# Mutating a minibinder against a SocA-like Panacea domain protein

The target was the antitoxin SocA-like Panacea domain-containing protein from Bifidobacteriaceae.

Target sequence: MTTSLDIAAWLVSHHGNNASLSNLSLNKLCYFAQVTALSTDGKTLFDDDIQAWEYGPVCPAVYHAYKHYGRLPVRAPESHVPTLSERENRIMEKTWEKYGWLSPFDLVRLSHRKGCAWSKTYKAGENATISPQLILDSDDVKGFDASATFAHAVIETKARYSNTLRLLEDS

Starting binder: MTTLEKLKEFEDEIENLSPDELFDGYDELFELYNKYKKRGPTNEEEREEFTIIFIALDIVQTRFANDPFDDYPR

Predicted complex (target, then binder):
């Protein structure tokens, strides 16, 4: 049975050299991989616990395995890199395409939206479980507006307003 | 006060905000960003304002990236 640690190891192995993955972004991407699985065929990707923390959904197993990096980029998988099934690979491809280009800020902000499972679960001082059924019944499965993200604003500003970005570099 | 000094002051002001407070500030700035994006800045003053808005968005986003992610209930 694929675990959240397996998904995190897969992400680091396949994308860690070309994307700046951190403990924070890994946890969010594992969450959104589960969202993607549930959105795709109503089945979980992994059965490990997902909890509502202040900075969004957390897979505690992933958090503890990677916490020694602090805020720094994760350099290597902390567990065996799995061979994923065809279903799991398809889900991870969809996950990366949809969420892999987003900043950690964007990922947490998306999870905090009203109507999403984190917002329905979070209670300060508690590490309440976010159930797969709650995710299925939430706005998480409805996607998001890519044009409302900071990552999109950077892309669009570079493409249309390069002089604006030069002023930023001179400050 | 110069633009750089105002932006540094802004950066200092947001240093202790919670994620939800940062998201609220981001949403306000993003509405301003969208107004300039749709119409395009038409003169040097508007280009400077658009630049400042984008820098402010980046300051908020960067503040978040530098925040500790600790193993306790938050």
């Amino acid at each position: 049975m694929t675990t959240s640690l397996d998904i995190a190891a897969w992400l680091v192995s396949h994308h860690g050299n070309n994307a700046s993955l951190s403990n924070l972004s890994l946890n969010k991407l594992c969450y959104f991989a589960q969202v993607t699985a549930l959105s795709t065929d109503g089945k979980t990707l992994f059965d490990d616990d997902i909890q509502a923390w202040e900075y969004g959904p957390v897979c505690p197993a992933v958090y503890h395995a990677y916490k020694h990096y602090g805020r720094l980029p994760v350099r290597a998988p902390e567990s065996h890199v799995p061979t994923l099934s065809e279903r799991e690979n398809r889900i991870m491809e969809k996950t990366w395409e949809k969420y892999g280009w987003l900043s950690p800020f964007d990922l947490v902000r998306l999870s905090h939206r009203k109507g999403c499972a984190w917002s329905k679960t979070y209670k300060a001082g508690e590490n309440a479980t976010i159930s797969p059924q709650l995710i299925l019944d939430s706005d998480d499965v409805k996607g998001f507006d890519a044009s409302a993200t900071f990552a999109h604003a950077v892309i669009e500003t570079k493409a249309r307003y390069s002089n604006t970005l030069r002023l930023l570099e001179d400050s | 006060m110069t633009t750089l000094e105002k932006l540094k002051e802004f950066e200092d002001e947001i240093e202790n905000l919670s994620p939800d407070e940062l998201f609220d500030g981001y949403d306000e700035l993003f509405e301003l960003y969208n107004k300039y994006k749709k119409r395009g800045p038409t003169n040097e003053e508007e280009r400077e304002e658009f630049t400042i808005i984008f820098i402010a968005l980046d300051i908020v986003q960067t503040r978040f990236a530098n925040d500790p992610f600790d193993d306790y209930p938050r």

However plausible they look, all structures and binding effects here were computed, and none was measured.

## The surface around target F105 and F150

Step 1 was F30W+Q61W+D71Q, and against the starting binder this variant lost on predicted affinity. Both tryptophans found extra surface: W30 added target A153 to the existing A148 contact, while W61 kept target F105 and F150, reached P104 and hydrogen-bonded to S103. Q71, however, only grazed target Y63, where D71 had made a backbone hydrogen bond, and binder F54 lost touch with target A153 and L168. The added bulk may have disturbed the fit nearby, but the mutations could not be judged separately. None was kept.

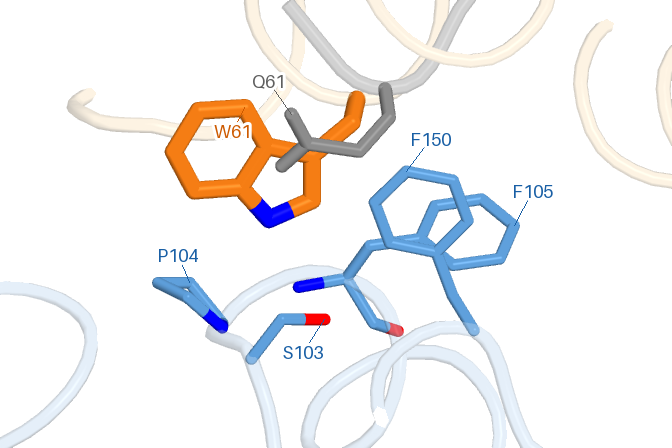
Q61W beside target S103, P104, F105 and F150, with the old side chain in gray, the new one in orange and target residues in blue. Throughout, dashed lines are the polar contacts of just the one model drawn; the text follows the consensus of the predictions, so the two can differ.

Step 2 gave the binder Y26F, and its predicted affinity rose. In the binder's second helix, Y26 had rested against target F105, R109 and F150 while hydrogen-bonding to the F150 backbone. Phenylalanine gave up that bond and kept the same neighbors. A buried hydroxyl has to shed its water, and a hydrogen bond does not always repay the cost, so a plain ring probably suited this largely aromatic spot better. This became the best design so far.

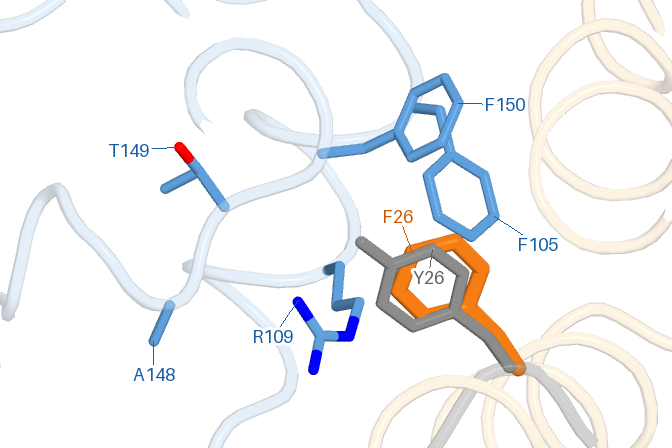
Y26F with target F105, R109 and F150.

## The target's C-terminal helix and the binder's tail

With K37L+Y72F in step 3, predicted binding improved. Binder K37 had formed a salt bridge with target E156. Leucine traded it for nonpolar contact with A153, E156 and Y161, and its backbone hydrogen-bonded to R160 and Y161. Exposed salt bridges are often worth little, so that may have been a good trade.

Near the binder's tail, Y72 had touched target W53, E54 and Y55 and hydrogen-bonded to the latter two, whereas F72 found no stable partner. The contacts made L37 the likelier contributor, though neither mutation was tried alone. Both were carried forward.

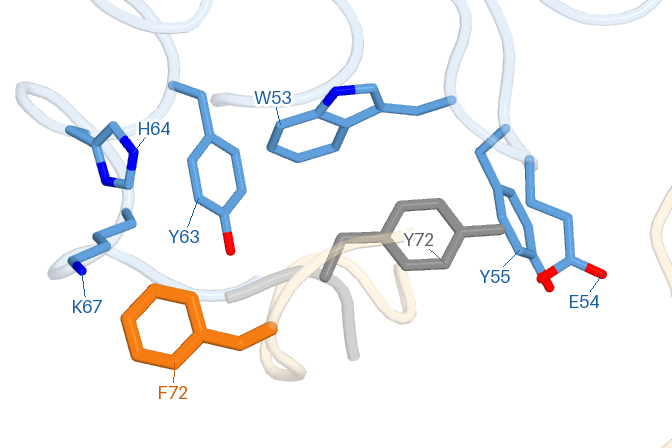
Y72F near target W53, E54, Y55 and Y63.

Step 4 tried F50Y, which lost to the best design so far on predicted affinity. Binder F50, in the third helix, lay against target Y161. Tyrosine preserved this and added a hydrogen bond to T157, while neighboring binder T51 lost contact with target T164. As at position 26, the hydroxyl may have cost more in desolvation or fit than its bond returned. F50 stayed.

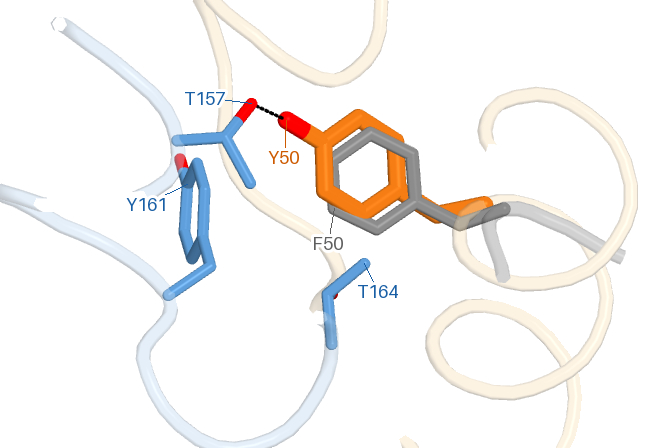
F50Y with target T157, Y161 and T164.

## The patch around target F105 and R109

When the binder carried Q61Y+F64M in step 5, its predicted affinity fell steeply. Binder Q61 had been lying against target F105 and F150 with a hydrogen bond to S103, and F64 had covered Y55, F105 and V108. The variant could not be placed reliably on the target, so there were no new contacts to read. Crowding at 61 and the loss of a ring at 64 were both possible causes. The pair was dropped.

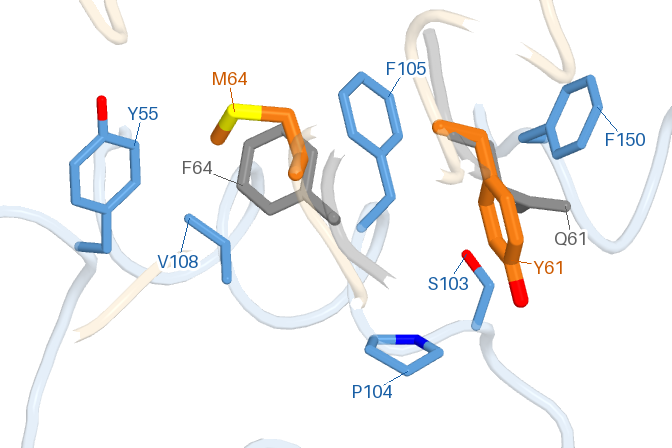
Q61Y+F64M with target Y55, S103, F105, V108 and F150.

With F26R+D27Y in step 6, predicted binding suffered badly, and again no trustworthy binding arrangement emerged. Binder F26 had sat against target F105, R109 and F150, with D27 forming a salt bridge to R109. The mutations put a positive charge beside that arginine and removed its acidic partner. Either could plausibly have done the damage, and neither was kept.

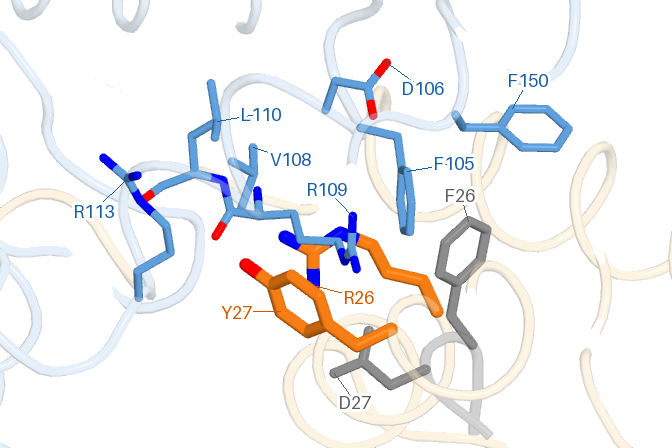
F26R+D27Y laid onto the earlier design's pose, near target F105, R109 and F150.

Step 7 tested Q61L alone, and against the best design so far it lost heavily on predicted affinity. Leucine looked like a natural match for target F105 and F150, and it did still touch both, but it could not reproduce glutamine's hydrogen bond to S103. That bond was unlikely to be the whole explanation, since W61 had made one in a losing variant. Glutamine's slim shape and polar tip may have mattered together. Q61 was retained.

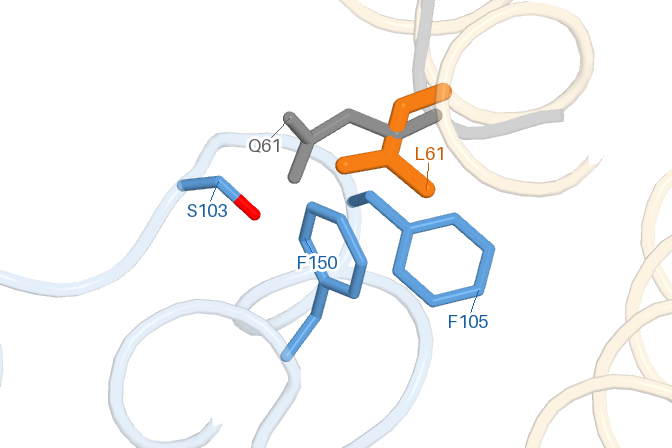
Q61L with target S103, F105 and F150.

## Target F150 and its neighbors

Given F30Y+F50I+D58E in step 8, the binder dropped sharply in predicted affinity. Y30 gained a hydrogen bond to the target S147 backbone but lost the contacts F30 had made with T149 and F150. Isoleucine at 50 hardly reached target Y161, while E58 made more contact with F150 than the shorter aspartate had. Binder F54 also slipped off target L168, and Q61 lost its bond to S103. Thinner hydrophobic packing was a reasonable suspect, though no single mutation could be blamed. All were discarded.

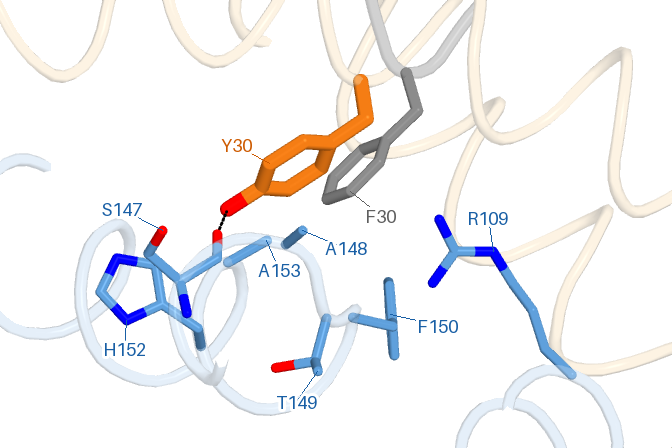
F30Y with target S147, A148, T149, F150 and A153.

With L57M in step 9, predicted binding improved. Leucine and methionine both lay against target F150, so the visible changes were elsewhere. Binder Y33 gained packing and a backbone hydrogen bond at target A153, L37 leaned on R160, and F30 gave up T149, F150 and A153. Methionine is unbranched and flexible, and its sulfur sits well against aromatic rings, so it may have let the helices settle more comfortably around F150. The contacts alone did not settle the matter. M57 joined the best design so far.

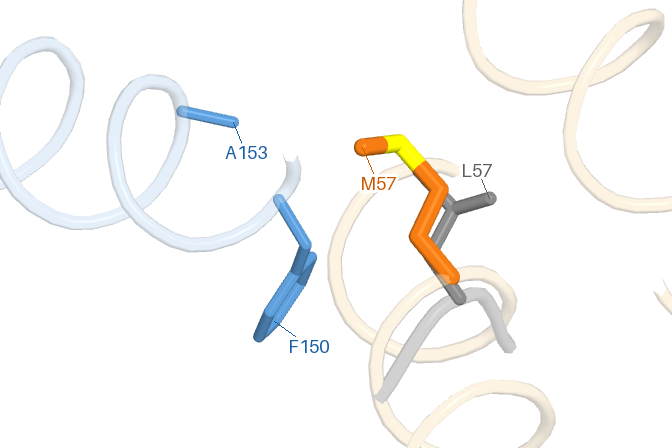
L57M with target F150 and A153.

## The region around target Y55 and Y63

Step 10 was P19K+P68A+P73Y, and against the best design so far it won on predicted affinity. Binder P19 had simply touched target E54 and Y55. Lysine kept Y55, reached H112, and hydrogen-bonded to both H112 and the E54 backbone. A68 stayed against target Y55, as proline had. P73 had lacked a lasting contact, whereas Y73 lay along target Y63, K67 and G70 and hydrogen-bonded to N23 and the G70 backbone.

The binder also shifted on the target. Its F69 now met S22 and R71, and in this new design F72 occupied the pocket of N23, L24, N27, V58 and Y63 that F69 had filled at the start. Proline restricts the backbone, so the replacements at 68 and 73 may have let the tail rearrange. The gain belonged to the whole set, which was carried forward.

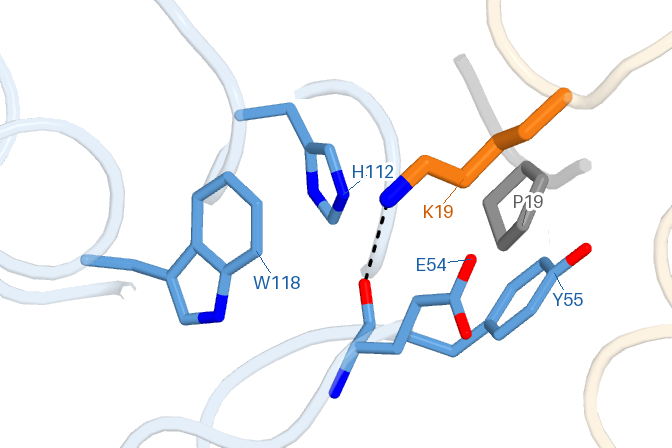
P19K with target E54, Y55 and H112.

When the binder took on F26Y+Q61R+A68G in step 11, its predicted affinity fell a long way. Y26 restored the hydrogen bond to the target F150 backbone, undoing the favorable mutation of step 2. R61 touched target F105 and F150 as glutamine had, but brought a charge to that nonpolar surface. G68 had almost no contact with target Y55, and glycine tends to loosen helices. Further along the binder, Y73 lost target N23 and Y63, and R74 lost its salt bridge to E54. Each mutation was a plausible liability, and none was kept.

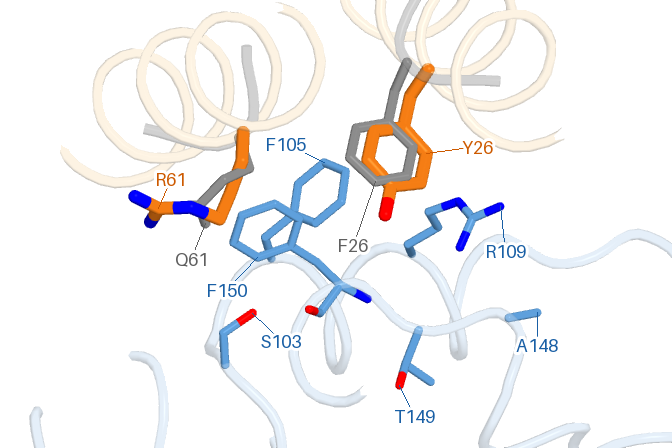
F26Y+Q61R with target F105, R109 and F150.

With K19F+F64L+F72V in step 12, predicted binding suffered severely. F19 still touched target Y55 and H112 but could not make lysine's hydrogen bonds. L64 held on to target F105 while losing Y55 and V108. V72 retained only its packing and backbone hydrogen bond with target Y63, leaving the rest of the pocket, including W53, untouched. The smaller side chains at 64 and 72 probably underfilled their sites, although their effects could not be separated from that of F19. The variant was set aside.

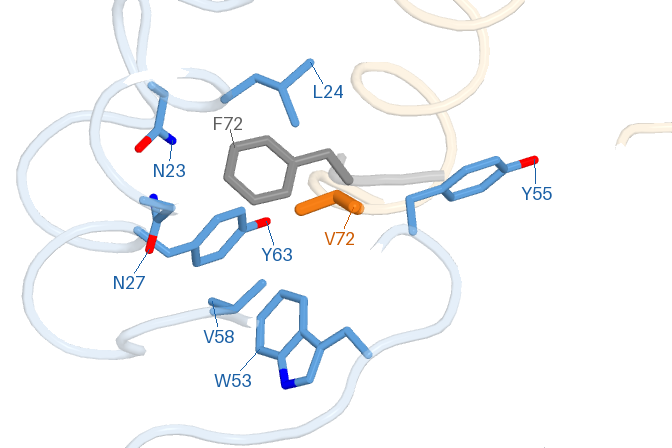
F72V with target N23, L24, N27, W53, V58 and Y63.

## Around target A148, R71 and S103

Step 13 tried F30S+F69N, which roughly tied with the best design so far on predicted affinity. S30 only brushed target A148 and T149, where phenylalanine had rested. N69 kept target R71 but let go of S22 and L24. Meanwhile binder F26 reached target T149, and binder Y33 and N34 gained hydrogen bonds to the backbone at T157 and S147. Either these rings contributed little in this pose or the new contacts compensated. The design stayed as it was.

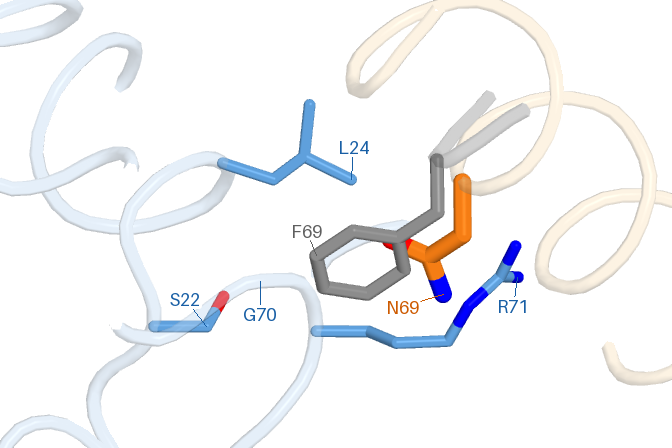
F69N with target S22, L24 and R71.

With the binder carrying D70E in step 14, its predicted affinity held about steady. Both acids formed a salt bridge with target R71, whose long, flexible side chain could presumably accommodate either length. Binder R74 lost its salt bridge to target E54 without an evident net penalty. D70 remained.

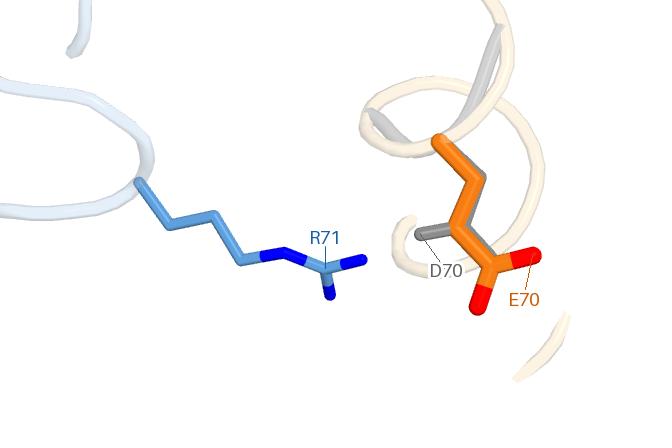
D70E with target R71.

With Q61H in step 15, predicted binding suffered. Histidine touched target F105 and F150 and hydrogen-bonded to S103, a bond that glutamine was no longer making in the best design so far. The contacts therefore did not explain the loss. Every variant with a replacement at 61 had fared worse, whether or not it bonded to S103, which suggested a preference for glutamine's particular shape and polarity. Q61 stayed.

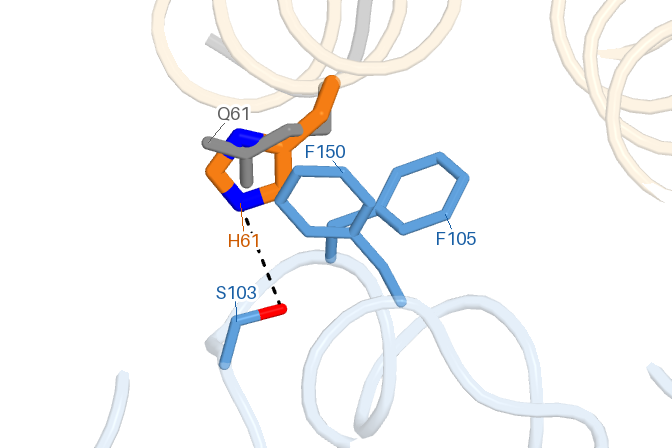
Q61H with target S103, F105 and F150.

## What this target wants from a binder

The best design overall came from step 10 and carried P19K+Y26F+K37L+L57M+P68A+Y72F+P73Y. It was predicted to bind far better than the starting binder, with a confidently modelled interface.

Final binder: MTTLEKLKEFEDEIENLSKDELFDGFDELFELYNKYLKRGPTNEEEREEFTIIFIAMDIVQTRFANDAFDDFYR

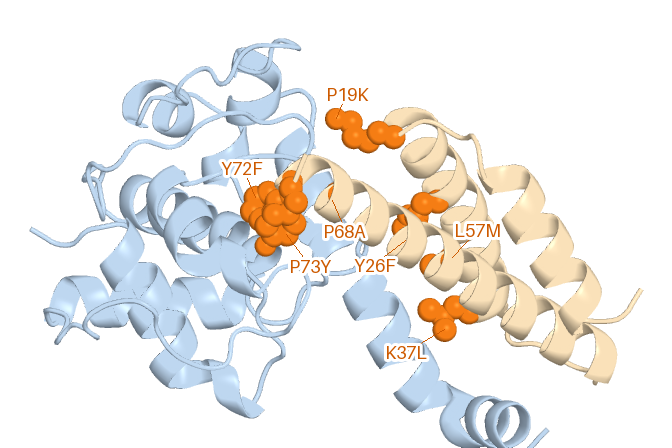
The final complex, with the target in pale blue, the binder in pale orange and side chains that differ from the start as orange spheres.

The predictions favored a broad hydrophobic face over target F105 and F150, supplied by binder F23, F26, F54, M57 and F64, with glutamine at 61 and D27 paired with target R109. Along the target's C-terminal helix, they favored phenylalanine at binder 50 against Y161, accompanied by Y33 and L37. Single mutations directly supported F26, F50, M57 and Q61. The other choices rested on grouped mutations or contacts alone.

At the other end, the favored arrangement had binder K19 hydrogen-bonding to target E54 and H112, A68 against Y55, F72 filling the pocket by W53 and Y63, and Y73 reaching N23 and G70. Binder position 70 accepted either acid, and positions 30 and 69 tolerated smaller polar residues when changed together.

The predictions argued against adding hydroxyls to the binder's rings at 26 and 50 and against every replacement tried for Q61. Less directly, they disfavored shrinking F64 or F72 and putting a positive charge beside target R109. An extra hydrogen bond was not in itself a sign of better predicted binding.